# An antibody Fv against an MmcQ/YjbR family DNA-binding protein

The target is an MmcQ/YjbR family DNA-binding protein from the Sinorhizobium/Ensifer group.

Target sequence: MLTEELEKLALSLPGTQENAHFGTRDFRVGKRIFMSLPEAGRVVFKFTRDQQRMLLEMEPGVCAAVPGGWGDRGWTSLYFVGADEELIRQSMETAWRNVAPKNLVRKNGRH

Starting Fv, with heavy (HC) and light (LC) chains each numbered sequentially: VH: EVQLVQSGAEVKKPGSSVKVSCKASGYTFTLYAISWVRQAPGQGLEWMGEIVTRRLLPYYAQKFQGRVTITADESTSTAYMELSSLRSEDTAVYYCARLVLNDPNFDYWGQGTLVTVSS VL: NFMLTQPHSVSESPGKTVTISCTRSSGNILDDDVQWYQQRPGSAPTTVIYRNNKRFSGVPDRFSGSIDSSSNSASLTISGLKTEDEADYYCQSSEPFITVHVFGGGTKLTVL

A model of the two together, with the target as the first chain:
Amino acid sequence: MLTEELEKLALSLPGTQENAHFGTRDFRVGKRIFMSLPEAGRVVFKFTRDQQRMLLEMEPGVCAAVPGGWGDRGWTSLYFVGADEELIRQSMETAWRNVAPKNLVRKNGRH
Amino acid sequence: EVQLVQSGAEVKKPGSSVKVSCKASGYTFTLYAISWVRQAPGQGLEWMGEIVTRRLLPYYAQKFQGRVTITADESTSTAYMELSSLRSEDTAVYYCARLVLNDPNFDYWGQGTLVTVSS
Amino acid sequence: NFMLTQPHSVSESPGKTVTISCTRSSGNILDDDVQWYQQRPGSAPTTVIYRNNKRFSGVPDRFSGSIDSSSNSASLTISGLKTEDEADYYCQSSEPFITVHVFGGGTKLTVL
């Protein structure tokens, strides 16, 4: 998946807007960040610790906790170049659901 | 028994390139990154860049951006660092080191490769 | 990027305790883990401490790591100093979100 395709996918999620913090691009819903693009080939998602643990066990070498306290709080890197597009989509939707207002989650209806 | 075995010492002229190899064994190559760290004579350690081997994704220190190329071959479990446009100040020992992504430390190091740049 | 500043050298007698400091120039030392490496002459570095205060496998418990948030610094403490501890010691930390690793300038420990 190309970076541009990943950006378009993020912006397709209800209520999502692109912003930045300290020069790092981020994506927010309800003013809460669920995803950032800190550098080429790597995306960072806001997961729960359980979601992070499961993904790190299933996809070693593709996903890694962000180092230090951020990773301890559930922030998780995914190296998306050449990765399965469905894995990227599901991970992004999971991160979005973690921070989105419940009424937006219900209206998303699913896909 | 994790091992990182590097290619032998090299003597190079200014303006040329050098390519150092690092063959990994004793672990699953694609589960760890390989970093490159250099040390000029009598000086400290300097991180140059790394490769996330699963996706062959390199990341470079700003100082070396444009001069360093880091690659890997999964079939041989070997990482490579190529440094171009060599100068006398590039004379150093070049180390490869394994990086634990989830707990980032350089836990195993190669033996080092001396690269001497002289006219 | 940030810098990690270490004293150039420290010395102490066998059996005593030495502390090597590592001060981070920007960002919060609490947010990014600090590692410590030992390097003997002619050898590659080896890990002593990772994640601020965890000893690497085989490292004696007389080696310990700590963080002082008020001075934005980390410390490596070696108690019960032995002549075999004579080496160069490097701290290392990382940027929080981009792939950048930074080493301190190194500290030569002399055991007199």
């Amino acid at each position: 998946m190309l970076t541009e395709e990943l950006e378009k996918l993020a912006l397709s999620l209800p209520g999502t807007q692109e912003n930045a913090h300290f020069g790092t691009r981020d994506f927010r819903v309800g003013k809460r960040i669920f995803m950032s693009l800190p550098e080429a080939g790597r995306v960072v998602f806001k997961f729960t610790r359980d979601q992070q643990r499961m993904l790190l066990e299933m996809e070693p070498g593709v996903c890694a906790a962000v180092p230090g306290g951020w990773g301890d709080r559930g922030w998780t890197s995914l190296y998306f170049v050449g990765a399965d597009e469905e894995l990227i989509r599901q991970s992004m939707e999971t991160a979005w659901r973690n921070v989105a207002p419940k009424n937006l989650v219900r209206k998303n209806g699913r896909h | 028994e994790v091992q990182l075995v590097q290619s032998g010492a090299e003597v190079k002229k200014p303006g040329s390139s050098v390519k150092v190899s690092c063959k990994a064994s004793g672990y699953t190559f694609t589960l760890y990154a390989i970093s490159w760290v250099r040390q000029a004579p009598g000086q400290g350690l300097e991180w140059m860049g790394e490769i996330v081997t699963r996706r062959l994704l390199p990341y470079y220190a700003q100082k070396f951006q444009g001069r360093v190329t880091i690659t890997a071959d999964e079939s041989t479990s070997t990482a490579y660092m190529e440094l171009s446009s060599l100068r006398s100040e590039d004379t150093a020992v070049y180390y490869c080191a394994r990086l634990v992504l989830n707990d980032p430390n350089f836990d195993y190091w190669g033996q080092g490769t001396l690269v001497t740049v002289s006219s | 990027n940030f810098m990690l500043t270490q004293p150039h050298s420290v010395s102490e007698s066998p059996g005593k305790t030495v502390t090597i400091s590592c001060t981070r120039s920007s960002g919060n030392i609490l947010d990014d883990d600090v590692q410590w490496y030992q390097q003997r002459p002619g050898s590659a570095p080896t890990t002593v401490i990772y994640r601020n205060n965890k000893r690497f496998s085989g490292v004696p418990d007389r080696f310990s790591g700590s963080i002082d948030s008020s001075s934005n610094s980390a410390s490596l403490t070696i108690s019960g100093l032995k002549t075999e501890d004579e080496a160069d010691y490097y701290c290392q930390s990382s940027e929080p979100f981009i792939t950048v690793h930074v080493f301190g300038g190194g500290t030569k420990l002399t055991v007199l």

All structures and binding effects here are computed, not measured.

## The LC CDR3 and HC CDR2 and CDR3 contacts

The first mutant is LC I98E, at a CDR3 isoleucine that rests against target P38. Its predicted affinity for the target falls sharply. The complex cannot be modelled reliably, but a charged carboxylate is probably a poor partner for the nonpolar proline ring.

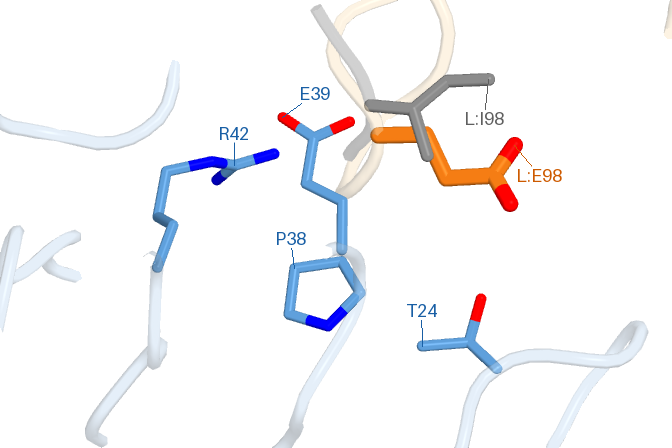
LC I98E with target T24, P38, E39 and R42, showing the old side chain in gray, the new one in orange and target residues in blue. Throughout, dashed lines are the polar contacts of just the one model drawn; only those that persist from model to model count as bonds in the text.

HC R54I replaces a CDR2 arginine lying against target G61. The Fv is expected to bind about as before, and the starting design stays. Isoleucine keeps the G61 contact, which apparently needs no charge. Elsewhere, LC D31 pairs with target R73 and LC D33 meets target G68, while HC L57 loses target V81.

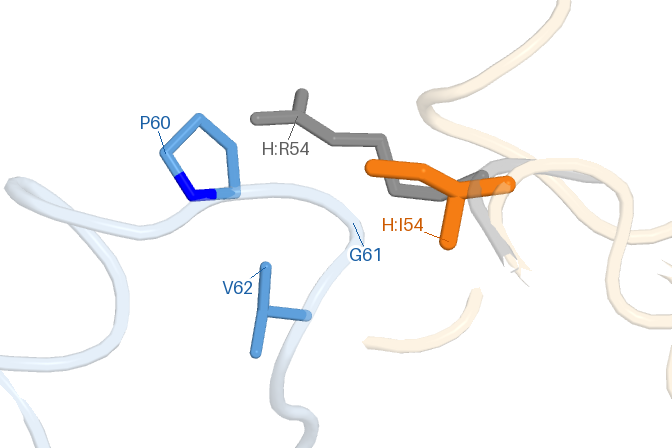
HC R54I beside target P60, G61 and V62.

HC L101F/LC T99Y changes both CDR3 loops. The leucine only grazes target A64 and A65, whereas the threonine hydrogen-bonds to target E39 through both backbone and side chain. The expectation is that the pair greatly weakens binding. No dependable binding geometry emerges. Tyrosine may disrupt the E39 bonds, or either ring may crowd the interface, but the two substitutions cannot be separated.

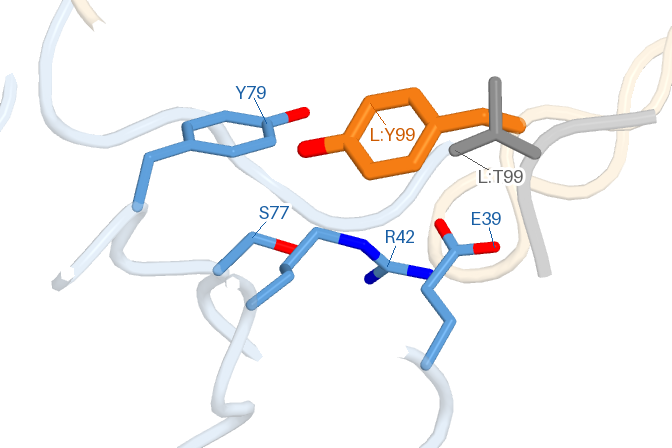
LC T99Y laid onto the earlier design's pose, with target E39, R42, S77 and Y79.

LC F97Y adds a hydroxyl to a residue whose ring touches target W70 and whose backbone bonds to target R42. The predicted outcome is a large loss of affinity. The mutant has no trustworthy placement, so I can only infer that the hydroxyl lacks room or a polar partner here.

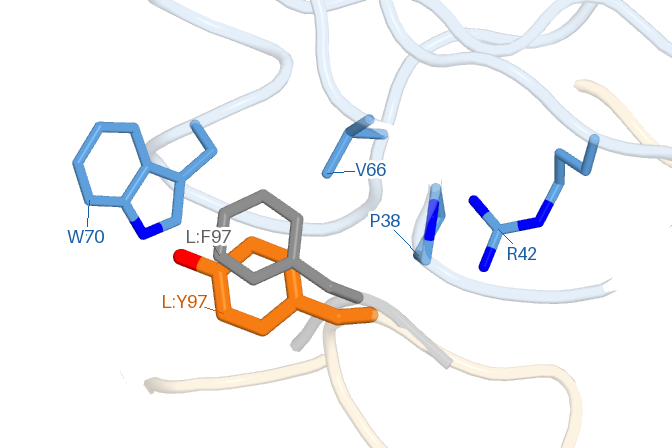
LC F97Y among target P38, R42, V66 and W70.

HC P104K/LC T99P replaces the proline against target P67 and the threonine bonded to target E39. This mutant shows much reduced binding in the prediction, and its contacts are uncertain. Proline at LC 99 has neither a hydroxyl nor a backbone NH, so disturbed E39 bonding could explain both mutants at this position, though the lysine may also contribute.

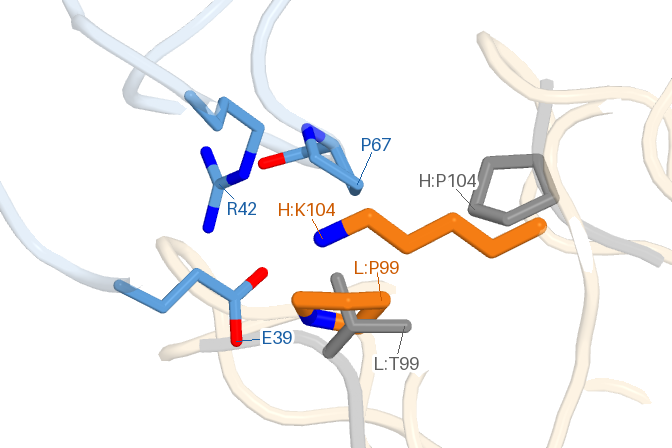
LC T99P and HC P104K laid onto the earlier design's pose, with target E39, R42 and P67.

## HC CDR2 and CDR1

HC R55V, still on the starting design, replaces a CDR2 arginine touching target A83. The prediction places it far above the best design so far, and it is carried forward. Valine settles against target Y79 and G82, and LC F97 picks up target V44. A compact nonpolar side chain probably suits the tyrosine ring and neighbouring loop better than a long, charged one.

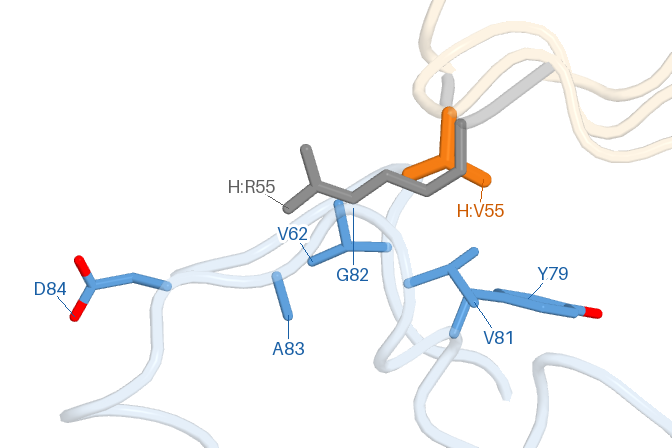
HC R55V with target Y79, V81, G82 and A83.

HC L31H changes the CDR1 leucine that leans on target P60. Predicted affinity is maintained, and leucine stays. Histidine also covers P60, which may be all this contact requires. LC F97 loses target V44, suggesting that contact counts for little.

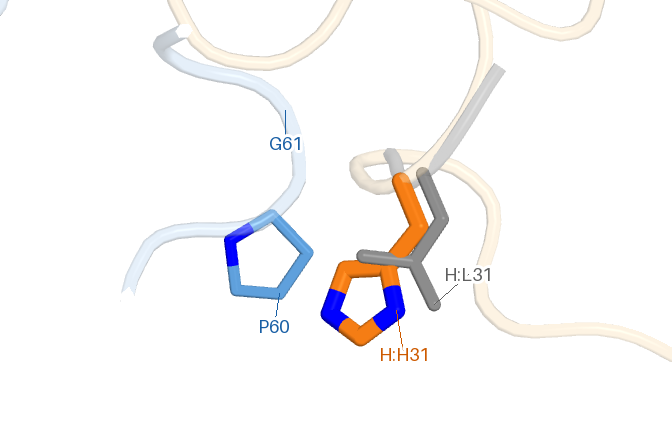
HC L31H beside target P60 and G61.

## LC CDR1 and CDR2 along target P67 to R73

LC D32S replaces a CDR1 aspartate that just brushes target P67 and G68. It makes the Fv bind better in the model and joins HC R55V in the best design so far. Serine's own contact is equally marginal. Elsewhere, HC V55 gains target V81, and LC D31 meets target W70 while losing a backbone hydrogen bond to target G69. The gain may come from these shifts, or from removing a charge beside an uncharged stretch of loop.

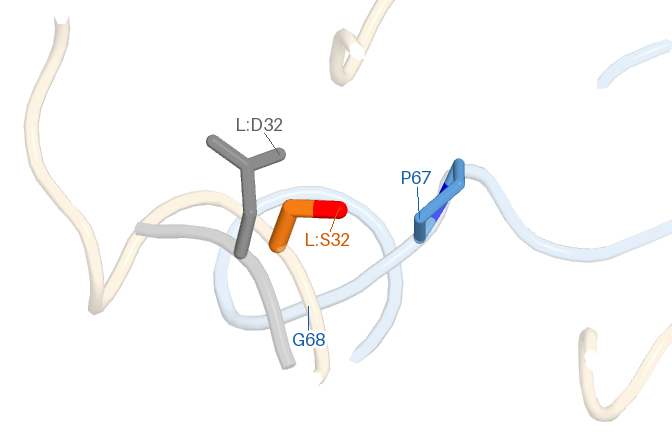
LC D32S near target P67 and G68.

LC D31E lengthens the aspartate now lying against target W70. Binding is expected to be essentially unchanged, so aspartate is kept. Glutamate makes the same contact, suggesting there is room for either length.

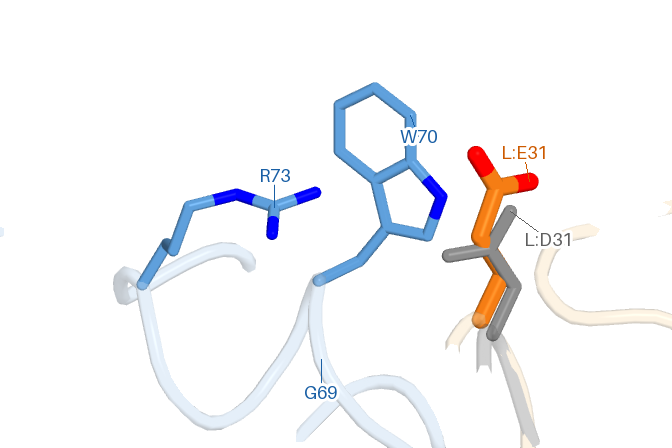
LC D31E with target G69, W70 and R73.

LC R51K alters the CDR2 arginine that forms a salt bridge with D72, on a target helix. The computed result is no real change in affinity, and arginine remains. Lysine scarcely reaches D72, so the direct bridge seems dispensable, although a nearby positive charge could still matter.

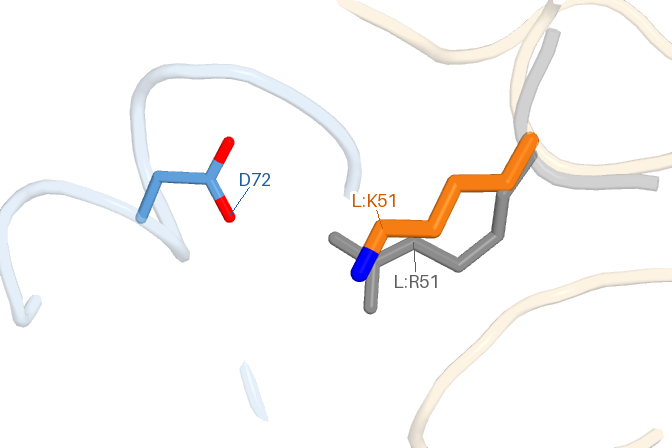
LC R51K opposite target D72.

LC S32T adds a methyl group to the serine at the fringe of target P67 and G68. The mutant shows about the same predicted binding, and serine stays. Threonine is just as peripheral, which fits the idea that shedding the aspartate matters more than which small, neutral residue replaces it.

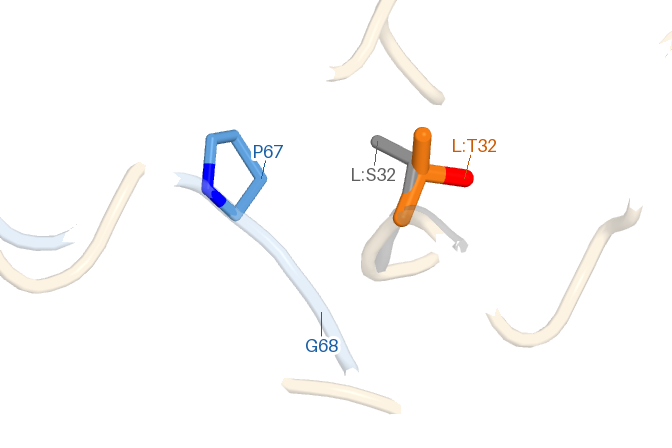
LC S32T near target P67 and G68.

## Around target P60 and P67

HC L31Y/P104A changes the leucine on target P60 and the proline on target P67. The calculation ranks it above the best design so far, and both substitutions are carried forward. Each new residue keeps its predecessor's partner, while HC L101 now lies against target A64 and Y79 and HC N102 leaves target L56. Tyrosine may cover P60 better than leucine or histidine, or alanine may let CDR3 resettle. Neither is tested alone, so the credit belongs to the pair.

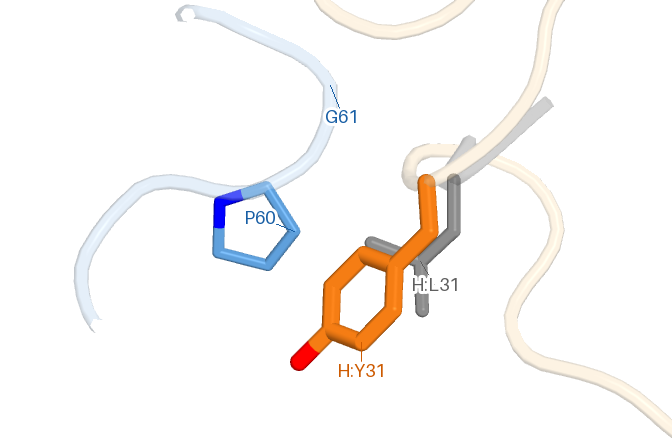
HC L31Y beside target P60 and G61.

HC R54Y revisits an arginine whose contacts have changed: it now forms a salt bridge with target E59, hydrogen-bonds to the target's P60 backbone and touches G61 and V62 in the same loop. Predicted affinity decreases, so arginine is retained. Tyrosine preserves the packing but neither polar interaction. That probably explains the contrast with isoleucine, which replaces the arginine in a design where those interactions are absent.

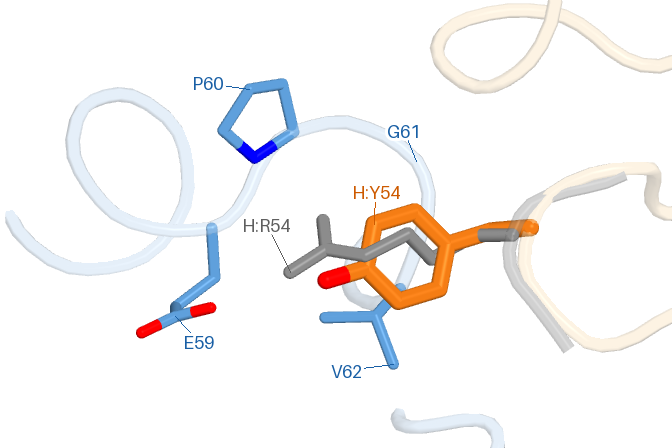
HC R54Y with target E59, P60, G61 and V62.

LC D33S shortens a CDR1 aspartate hydrogen-bonded to the backbone of target G68. The modelled Fv binds much as it did, and the substitution is not kept. Serine only skims target P67 and G68, but LC L30 gains a backbone hydrogen bond to target G69 and LC D31 a salt bridge to target R73, which may compensate.

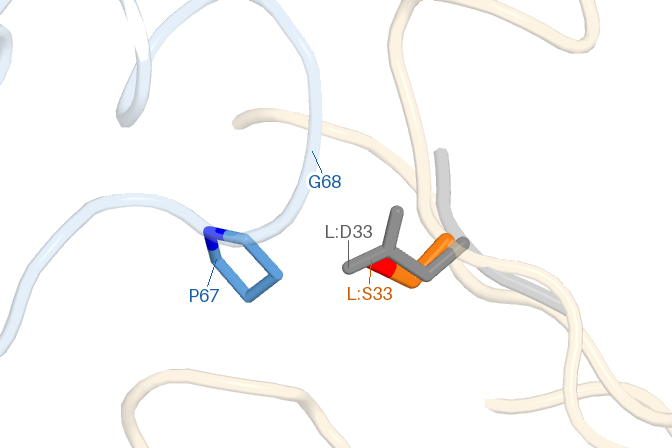
LC D33S near target P67 and G68.

## HC CDR2 at target G41

HC L57F puts a ring in place of the leucine against target G41. The prediction is that binding stays about level, so leucine remains. Phenylalanine reaches target A40 and V81 as well as G41, but HC V55 loses target Y79, so packing appears to be traded between neighbours.

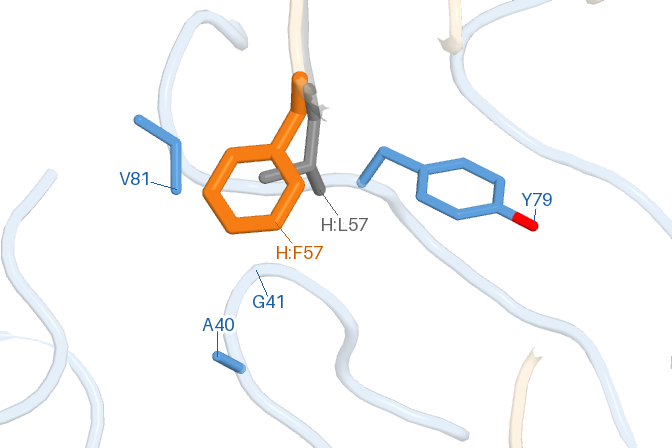
HC L57F among target A40, G41, Y79 and V81.

## The whole interface

The best design overall carries HC L31Y/R55V/P104A and LC D32S. It is predicted to bind far better than the start, with a confidently modelled interface.

Final sequence: VH: EVQLVQSGAEVKKPGSSVKVSCKASGYTFTYYAISWVRQAPGQGLEWMGEIVTRVLLPYYAQKFQGRVTITADESTSTAYMELSSLRSEDTAVYYCARLVLNDANFDYWGQGTLVTVSS VL: NFMLTQPHSVSESPGKTVTISCTRSSGNILDSDVQWYQQRPGSAPTTVIYRNNKRFSGVPDRFSGSIDSSSNSASLTISGLKTEDEADYYCQSSEPFITVHVFGGGTKLTVL

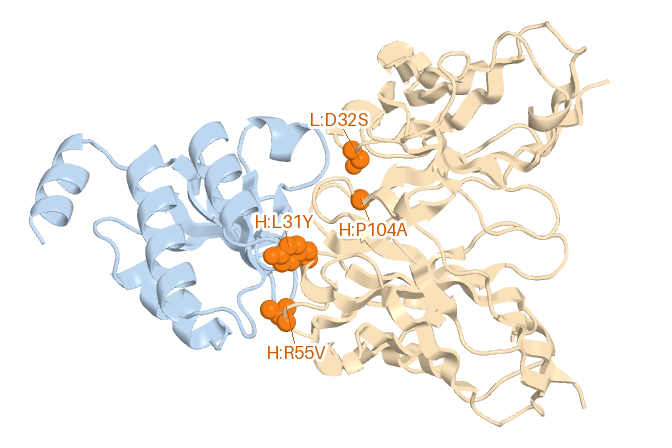
The final complex, with the target in pale blue, the binder in pale orange and side chains that differ from the start as orange spheres.

Against this target, the predictions favor preserving LC CDR3: F97 against target V66 and W70, I98 on target P38, and T99 hydrogen-bonded to target E39. They argue against a ring hydroxyl at LC 97 or an acid at LC 98. Tyrosine and proline at LC 99 are suspect, as are HC L101F and P104K, though all four appear only in pairs.

In HC CDR2, they favor a compact hydrophobic residue at 55 against target Y79, V81 and G82, and arginine at 54 where it can reach target E59 and the P60 backbone. They also favor HC Y31 and A104 together on the target's P60 and P67, and a small, neutral residue over aspartate at LC 32. HC 57 and LC 31, 33 and 51 tolerate the alternatives tried, with no predicted gain.